Reworking a three-helix minibinder against the protein ApaG

Target, the protein ApaG from Pseudomonadota: MSAGVRVEVHVKPEYAEVHSDPGNRRYLFIYHVSIYNAGTVSVQLLSRYWQISDADGRVEEVQGDGVVGQQPVIAAGQAFYYHSFCVLETPVGCMQGSYRMSRPDDGEVFDVPIAAFTLAVPGSLN

Starting binder, a minibinder of 63 residues: EEEERRREELRRLLPIVRSRLRYFNEYDEEDDEDFEDFVKYIIDVVLRYFGEDGLRALLRALL

The predicted pose of the binder on its target:
Amino acid sequence: MSAGVRVEVHVKPEYAEVHSDPGNRRYLFIYHVSIYNAGTVSVQLLSRYWQISDADGRVEEVQGDGVVGQQPVIAAGQAFYYHSFCVLETPVGCMQGSYRMSRPDDGEVFDVPIAAFTLAVPGSLN
Amino acid sequence: EEEERRREELRRLLPIVRSRLRYFNEYDEEDDEDFEDFVKYIIDVVLRYFGEDGLRALLRALL
Repeated sequence: MSAGVRVEVHVKPEYAEVHSDPGNRRYLFIYHVSIYNAGTVSVQLLSRYWQISDADGRVEEVQGDGVVGQQPVIAAGQAFYYHSFCVLETPVGCMQGSYRMSRPDDGEVFDVPIAAFTLAVPGSLN
Repeated sequence: EEEERRREELRRLLPIVRSRLRYFNEYDEEDDEDFEDFVKYIIDVVLRYFGEDGLRALLRALL
């Protein structure tokens, strides 16, 4: 873990009922991400990694530069917010992953975990 | 030949969609409806012209 670095990631998923199509096994979720720099130095988001699993045991992996076309520099005490989407073939699934980040001051690279969270159509967990 | 042309069209589409997703994120719109409408539209277009494999490619590129 890099000196002076403390990054907190929070994700809030929501089910987009109007734009989902359960009859064709398409469940659209919008997820909102908050990346808060609780450390004392700037950090820059370089890339993201996601592992997405569904209720049928299917697992997909995503790796790519940035998030939504951006590689933000997040100053100490500041947050970066973005939203994106995910489509599942089941009404329940899970996302987890990590961000690769750097300290712009010296170029040190490190990973920040994104804790697993559930994507669920309301009522489907009962 | 036609399939190869369609695949090249999908590859050209992905950066355009990514740029649009960035646009929705950069402008402080409080109404998520426009974002959801755009996402739905792109999913429908990709499924119609590129099938389920195209949708998987879209998701892998843009999540």

The binder covers a patch of the target built mainly from strands. Its middle is largely nonpolar, with the target's Leu28, Ile30, Ile52, Val62, Phe85, Cys86 and Val87. Around it lie polar and charged groups: the target's Glu14, His19, Arg26, Glu60, His83 and Glu89, plus a loop carrying Val68, Gly69 and Gln70. The binder's helix 1 runs by that loop, helix 2 crosses the middle towards His19 and Arg26, and helix 3 ends near Arg48 and Val62.

Everything here is computed, not measured: complex structures are predicted, and each design is judged by how well its predicted interface scores. Whether any of them binds in reality is unknown. Each design is compared with the baseline, the best design so far, which at first is the starting binder.

What happens with alanine in place of both Glu36 and Arg60? On helix 2, the binder's Glu36 rests on the target's Ile30 but sits near Glu14, which is also negative. On helix 3, the binder's Arg60 forms a salt bridge with the target's Glu60.

Prediction: this pair of edits is predicted to stabilize the complex, and the design becomes the baseline. Ala36 now rests against the target's His19, while Ala60 has only grazing contact with Arg48 and Val62. Relief of the repulsion near Glu14 probably helps, though the two edits are not separated.

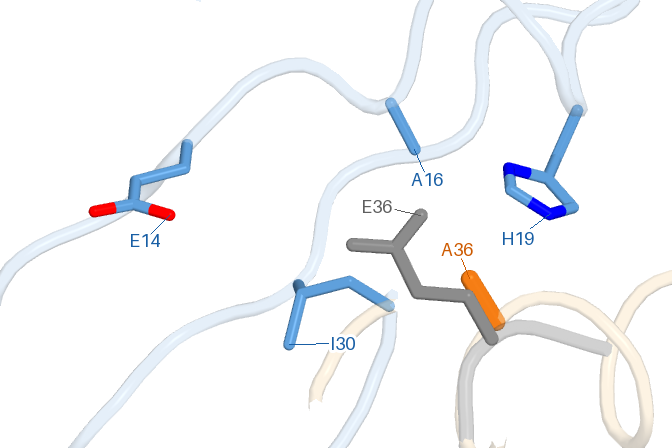
Alanine (orange) in place of the binder's Glu36 (gray), with the target's Glu14, Ala16, His19 and Ile30 in blue. In every panel, a dashed line is a polar contact in that particular model; the discussion ignores those that don't recur across predictions.

What do arginine in place of Glu52 and tryptophan in place of Leu63 do? The binder's Glu52, on helix 3, is near the target's like-charged Glu89. Leu63, at the chain's end, lies against the target's Ile52, Val62 and Cys86, and its backbone hydrogen-bonds to Tyr31.

Prediction: the pair is predicted to destabilize the complex strongly, so the baseline stays. Arg52 does gain a salt bridge with the target's Glu89. Trp63 touches Val62 and Phe85 and bonds to the backbone of Phe85, but gives up Ile52, Cys86 and Tyr31. Its bulk may suit the chain's end poorly.

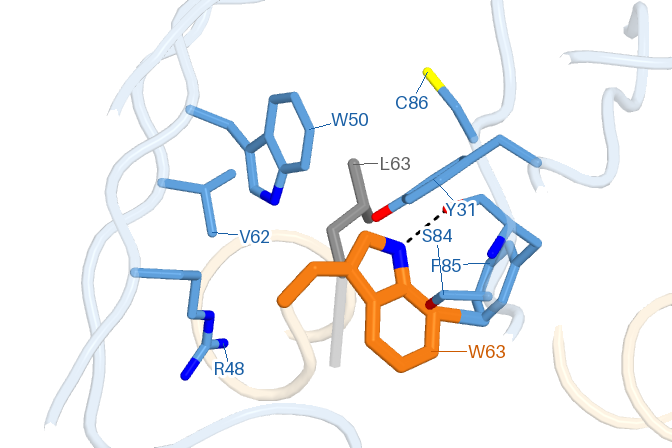
Tryptophan in place of the binder's Leu63, near the target's Tyr31, Arg48, Trp50, Val62, Ser84, Phe85 and Cys86.

Can helix 3 take glutamate in place of Leu59? In the baseline, the binder's Leu59 lies against the target's Phe85 and Val87.

Prediction: this single edit is predicted to destabilize the complex, and it is not kept. Glu59 only brushes the target's Val62, Phe85 and Val87. The binder's Leu58 and Leu63 pick up contact with Phe85, but Phe35 loses it. A negative charge facing nonpolar side chains, with no partner, is the likely problem.

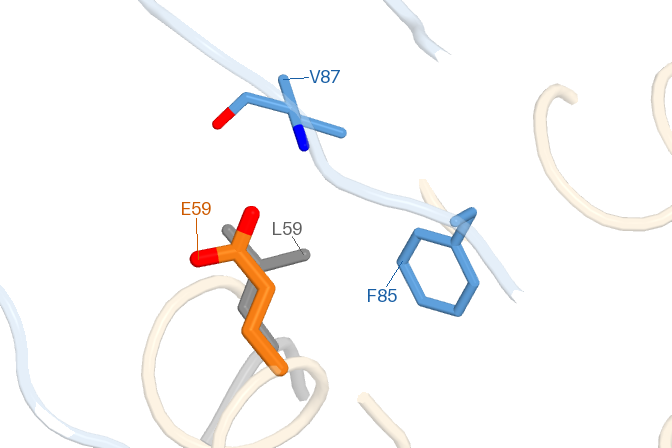
Glutamate in place of the binder's Leu59, beside the target's Phe85 and Val87.

What if four edits come together: tyrosine in place of both Arg22 and Phe24, asparagine in place of Asp32, and arginine in place of Lys40? The binder's Arg22 bonds to the backbone of the target's Gly69 and rests on Gln70. Phe24 grazes His83, Asp32 bonds to His32 but sits near Glu14, and Lys40 lies along His19.

Prediction: the set is predicted to destabilize the complex by a wide margin, and the baseline holds. The model gives no trustworthy placement for the new side chains, so the contacts cannot say which edit matters.

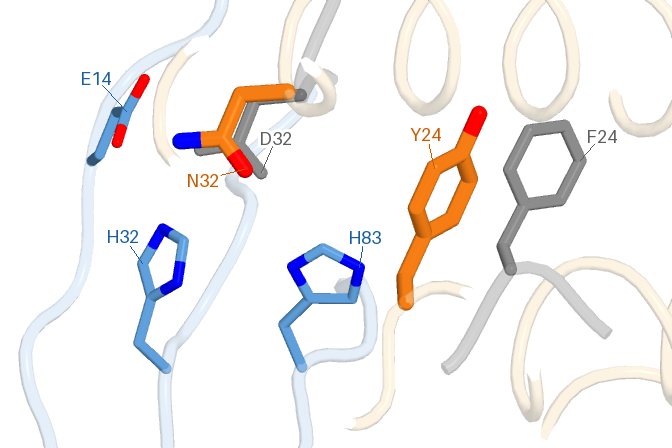
Asparagine in place of the binder's Asp32 and tyrosine in place of Phe24, near the target's Glu14, His32 and His83.

How does tyrosine in place of Arg22 fare beside methionine in place of Ile43? Arg22 has the contacts just described; the binder's Ile43, on helix 2, rests on the target's Val87.

Prediction: again the complex is predicted to be strongly destabilized, and the baseline is unchanged. Tyr22 still touches the target's Gln70 but loses the bond to Gly69, and Met43 keeps Val87. Elsewhere the binder's Asp44 loses its salt bridge with the target's Arg26, Leu47 leaves Arg26, and Asn25 leaves His83. The lost polar contacts plausibly contribute.

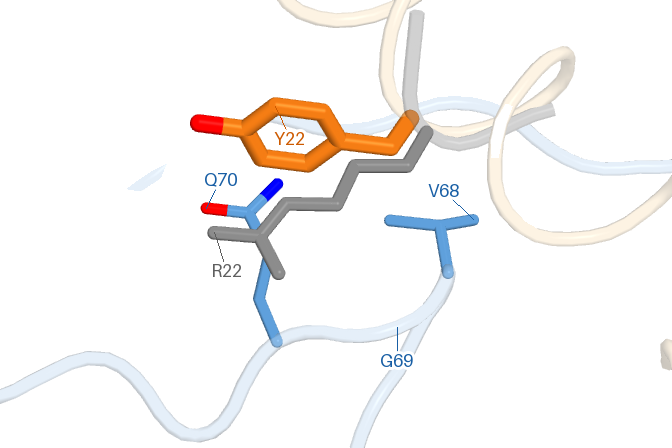
Tyrosine in place of the binder's Arg22, by the target's Val68, Gly69 and Gln70.

What follows from histidine in place of Phe35 and methionine in place of Leu63? The binder's Phe35, on helix 2, lies against the target's Ile30, His83, Ser84 and Phe85. Leu63 still holds Ile52, Val62, Cys86 and Tyr31.

Prediction: the two edits together are predicted to destabilize the complex heavily, so neither is carried forward. The predicted pose is too uncertain to read contacts from. Histidine is more polar than phenylalanine, which may weaken the nonpolar middle.

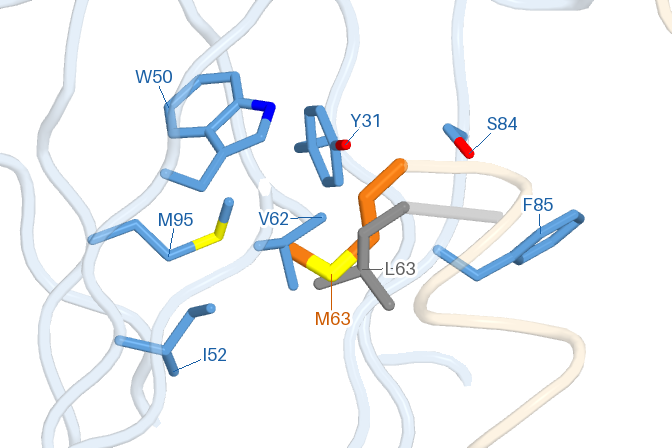
Methionine in place of the binder's Leu63, near the target's Tyr31, Trp50, Ile52, Val62, Ser84, Phe85 and Met95.

And aspartate in place of Arg22, asparagine in place of both Phe24 and Phe35, and valine in place of Ala60? These replace the bond to Gly69, the light touch on His83, the broad aromatic contact around Ile30 and Phe85, and the faint contact with Arg48 and Val62, all on the target.

Prediction: a large destabilization is predicted, and the baseline stands. No reliable pose emerges. Putting polar asparagine where Phe35 met nonpolar groups is a reasonable suspect, but four edits are mixed here.

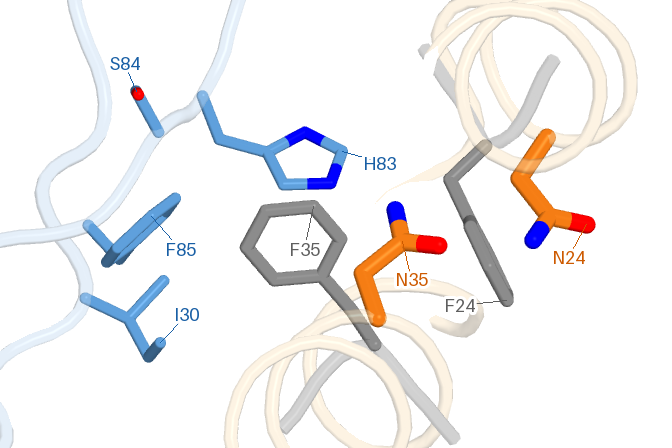
Asparagine in place of the binder's Phe35 and Phe24, laid onto the earlier design's pose, with the target's Ile30, His83, Ser84 and Phe85.

What does valine in place of Leu63 do on its own? Leu63 rests on the target's Ile52, Val62 and Cys86, with its backbone bonded to Tyr31.

Prediction: the edit is predicted to stabilize the complex, and this design is the new baseline. Val63 lies against the target's Tyr31 and Cys86, and its backbone bonds to Arg48 instead. A smaller nonpolar side chain seems to fit the chain's end better.

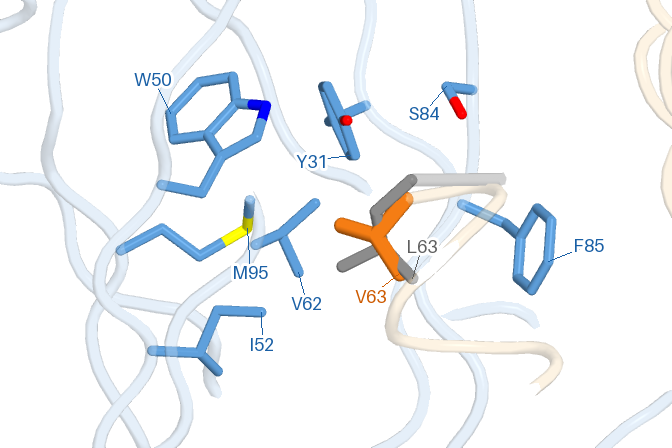
Valine in place of the binder's Leu63, near the target's Tyr31, Trp50, Ile52, Val62, Ser84, Phe85 and Met95.

What about glutamine in place of Phe24 and isoleucine in place of Val39? The binder's Phe24 grazes the target's His83; Val39, on helix 2, rests on Leu28 and Phe85.

Prediction: the complex is predicted to be much less stable, and the baseline remains. Ile39 keeps both contacts, while Gln24 has no steady one. Along helix 1, the binder's Arg18 and Arg22 let go of Gly69 and Asn25 leaves Val68, although Arg20 and Leu21 gain backbone bonds to His83. Helix 1 appears to settle differently, perhaps at a cost.

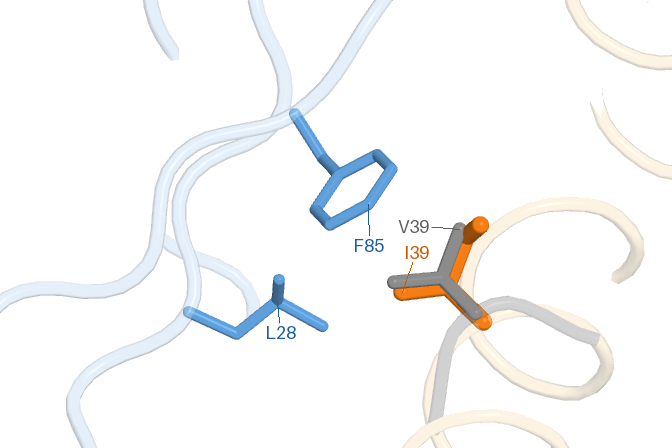
Isoleucine in place of the binder's Val39, against the target's Leu28 and Phe85.

Does tyrosine suit helices 2 and 3, in place of Ile43 and Arg56? In this baseline the binder's Ile43 only skims the target's Arg26, Leu28 and Val87, and Arg56 skims Glu60.

Prediction: the complex is predicted to be strongly destabilized, despite added contact, and the baseline is kept. Tyr43 rests on the target's Arg26 and Val87, and Tyr56 bonds to Glu60. But the binder's Lys40 moves close to the like-charged Arg26, a likely penalty, while Leu47 leaves Arg26 and Val63 leaves Cys86.

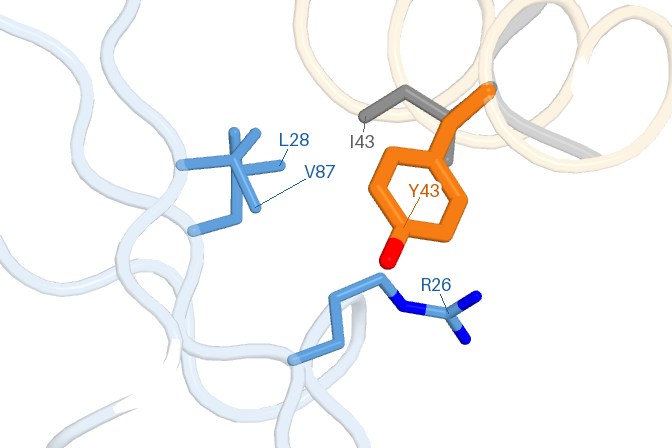
Tyrosine in place of the binder's Ile43, near the target's Arg26, Leu28 and Val87.

What if side chains shrink: lysine in place of Arg22, valine in place of Phe38, alanine in place of Val39 and threonine in place of Ile43? Of these, only the binder's Arg22 and Val39 have firm contacts, to the target's Gly69 and Gln70 and to Leu28 and Phe85. Phe38 has none that is steady.

Prediction: the set is predicted to destabilize the complex greatly, and the baseline stays. Lys22 still touches Gly69 and Gln70 but loses the hydrogen bond. Ala39 keeps its neighbors, and Thr43 meets Val87. The binder's Asn25 loses the side chain of His83. Less nonpolar surface on helix 2 may contribute.

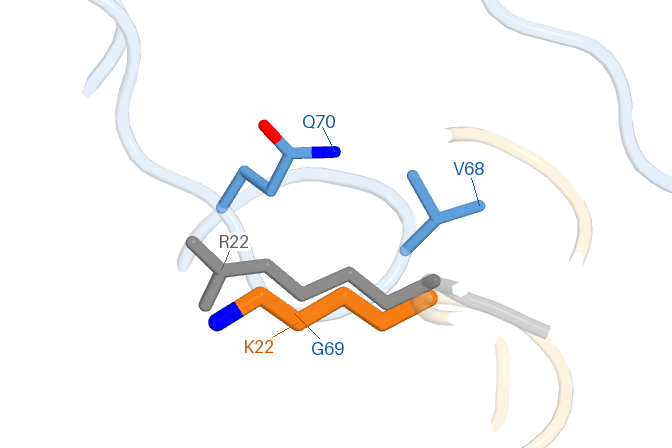
Lysine in place of the binder's Arg22, by the target's Val68, Gly69 and Gln70.

How do gentler swaps do: methionine in place of both Phe24 and Leu59, tyrosine in place of Phe35, and valine in place of Leu62? The binder's Phe24 grazes His83, Phe35 and Leu59 hold the target's nonpolar middle, and Leu62 rests on Phe85 with its backbone bonded to Ser84.

Prediction: the group is predicted to destabilize the complex, though not drastically, and the baseline holds. Tyr35 leaves the target's Phe85, Met59 trades Phe85 for Cys86, and Val62 keeps both contacts. Most of the interface survives, so the contacts explain the drop only in part.

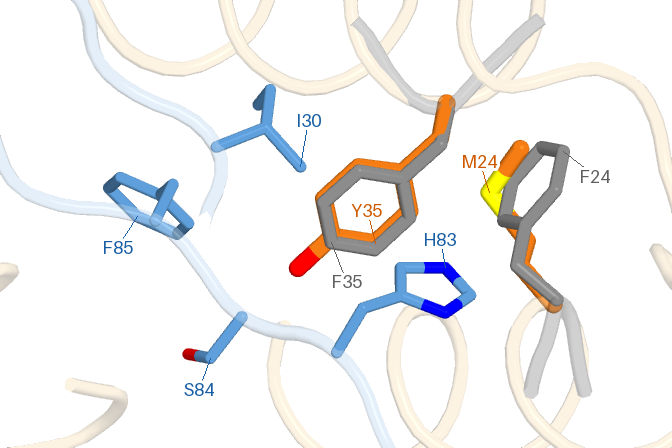
Tyrosine in place of the binder's Phe35 and methionine in place of Phe24, near the target's Ile30, His83, Ser84 and Phe85.

What of serine in place of Asp32, threonine in place of Phe35, tyrosine in place of Asp37 and methionine in place of Leu62? The binder's Asp32 and Asp37 bond to the target's His32 and His19; Phe35 and Leu62 both rest on Phe85.

Prediction: a severe destabilization is predicted, and nothing is carried forward. The modelled pose cannot be trusted. Threonine offers far less nonpolar surface than Phe35 did, which may matter, but the edits are not separated.

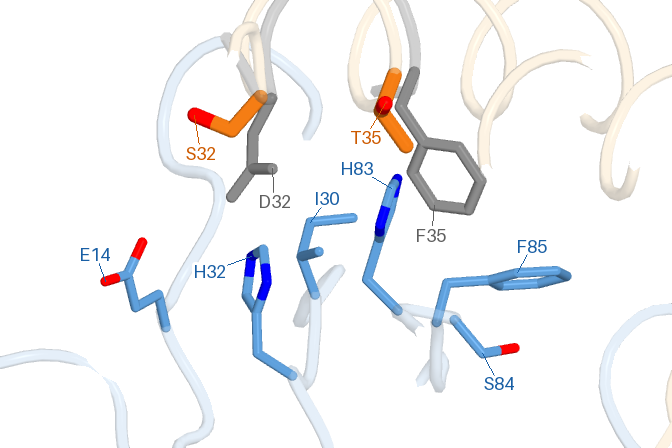
Threonine in place of the binder's Phe35 and serine in place of Asp32, laid onto the earlier design's pose, with the target's Glu14, Ile30, His32, His83, Ser84 and Phe85.

Can glutamine stand in place of Asn25, with tyrosine in place of Val63? The binder's Asn25 touches the target's Val68, Tyr82 and His83, and bonds to both the backbone and side chain of His83. Val63 meets Tyr31 and Cys86.

Prediction: the pair is predicted to destabilize the complex by a large amount, so the baseline is unchanged. Gln25 keeps only the backbone bond to His83. Tyr63 gains contact with the target's Ile52, Val62 and Phe85 and bonds to the backbone of Val87. More contact at the chain's end evidently does not make up for the rest.

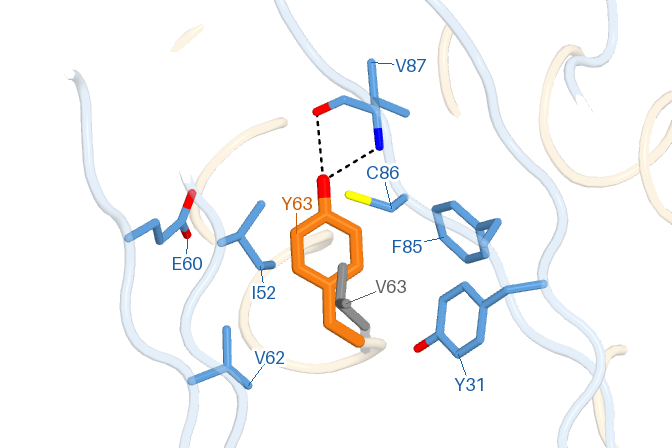
Tyrosine in place of the binder's Val63, near the target's Tyr31, Ile52, Glu60, Val62, Phe85, Cys86 and Val87.

What if leucine returns in place of Val63, alongside valine in place of Ala60? The binder's Ala60 barely reaches the target's Arg48 and Val62, and Val63 bonds through its backbone to Arg48.

Prediction: the two edits are predicted to destabilize the complex, and the baseline stays. Leu63 regains Ile52, Val62 and the backbone bond to Tyr31, and Val60 stays at the fringe, near Glu60 and Glu61 too. These contacts look no poorer, so they do not explain the result.

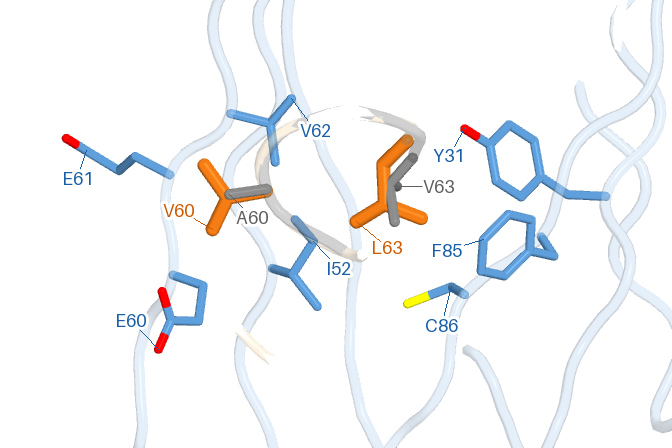
Leucine in place of the binder's Val63 and valine in place of Ala60, near the target's Tyr31, Ile52, Glu60, Glu61, Val62, Phe85 and Cys86.

Would histidine in place of Arg22 work, with isoleucine in place of Leu55? Arg22 bonds to the backbone of the target's Gly69; the binder's Leu55, on helix 3, just reaches Arg26.

Prediction: strong destabilization of the complex is predicted, and the baseline is kept. His22 bonds to the target's Gln70 rather than Gly69, and Ile55 has no lasting contact. Several nonpolar contacts appear elsewhere, yet Val63 leaves Cys86. The lost bond to Gly69 may count, but it is not isolated.

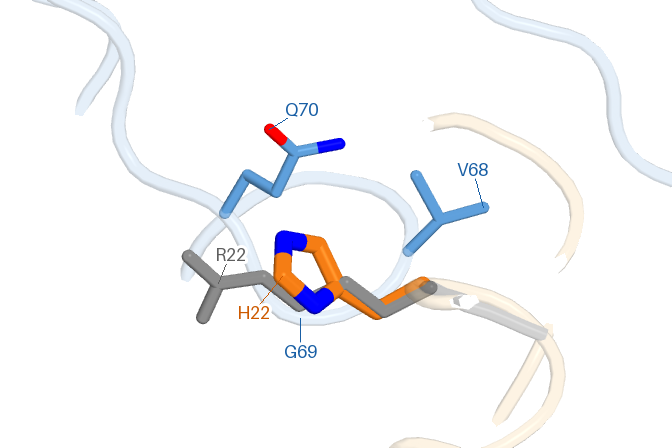
Histidine in place of the binder's Arg22, by the target's Val68, Gly69 and Gln70.

What about phenylalanine in place of Asn25 and glutamate in place of Asp44? Asn25 makes its two bonds to the target's His83, and the binder's Asp44 pairs with Arg26.

Prediction: the complex is predicted to be far less stable, and the baseline holds. The pose is not dependable enough to show new contacts. Phenylalanine's side chain cannot hydrogen-bond as asparagine's does, a likely part of the loss.

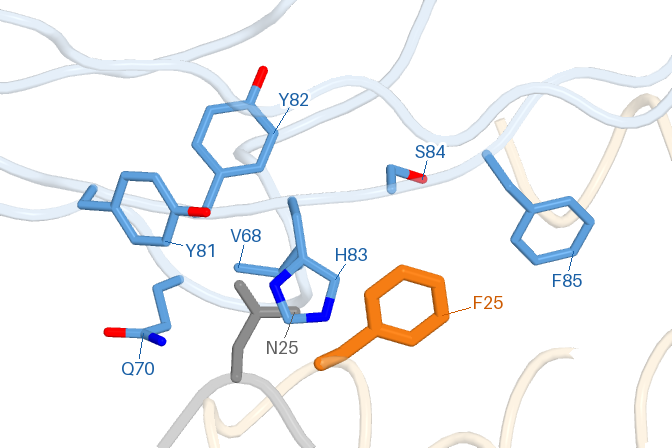
Phenylalanine in place of the binder's Asn25, near the target's Val68, Gln70, Tyr81, Tyr82, His83, Ser84 and Phe85.

What do four edits do together: methionine in place of Arg18, threonine in place of Glu29, leucine in place of Asp32 and glutamine in place of Leu59? The binder's Arg18 rests on the target's Gly69, Glu29 touches nothing steadily, Asp32 bonds to His32 near the like-charged Glu14, and Leu59 lies on Phe85 and Val87.

Prediction: the set is predicted to stabilize the complex, and it becomes the baseline. Met18 adds the target's Val68, Leu32 rests on His32 and His83, and Thr29 grazes His83. Gln59 bonds to Glu60 and to the backbone of Val87. Removing negative charge near Glu14 probably helps, but no single edit can take the credit.

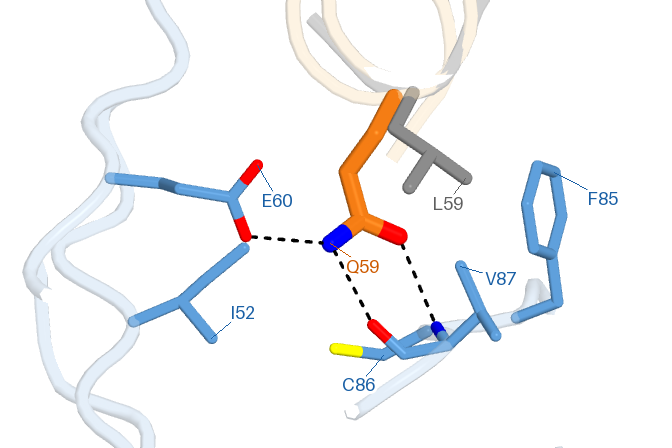
Glutamine in place of the binder's Leu59, near the target's Ile52, Glu60, Phe85, Cys86 and Val87.

That last design is the best overall, and its complex is predicted to be far more stable than the starting one: EEEERRREELRRLLPIVMSRLRYFNEYDTEDLEDFADFVKYIIDVVLRYFGEDGLRALQAALV

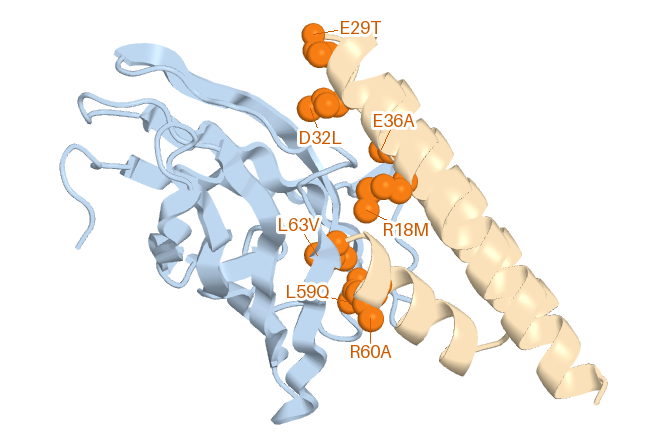
The whole final complex, target pale blue and binder pale orange, with side chains that differ from the start shown as orange spheres.

What does this target want from a binder? On helix 1, the predictions favor Arg22, bonded to the backbone of the target's Gly69, and Asn25, bonded to His83. Every replacement tried at either position comes with a large predicted loss, though always alongside other edits. Met18 suits the nearby Val68 and Gly69.

On helix 2, the predictions favor an aromatic, nonpolar Phe35 over the target's Ile30, with Val39 against Leu28 and Phe85. Histidine, asparagine and threonine at 35 all appear in heavily destabilized designs; tyrosine appears in a milder loss. Near the target's Glu14, small or nonpolar side chains, Ala36 and Leu32, look better than negative ones.

On helix 3, position 59 faces nonpolar groups with Glu60 close by. Glutamate alone is predicted to hurt there, while neutral glutamine, which can hydrogen-bond, belongs to the best design. At the chain's end, valine at 63 is the clearest single gain; leucine, methionine, tyrosine and tryptophan all do worse, though only the step from leucine to valine is tested alone.

The predictions advise against unpaired negative charge by Glu14 or the nonpolar middle, bulk at the chain's end, and trading away the bonds to Gly69 and His83. They also warn that added contacts alone do not promise a more stable complex.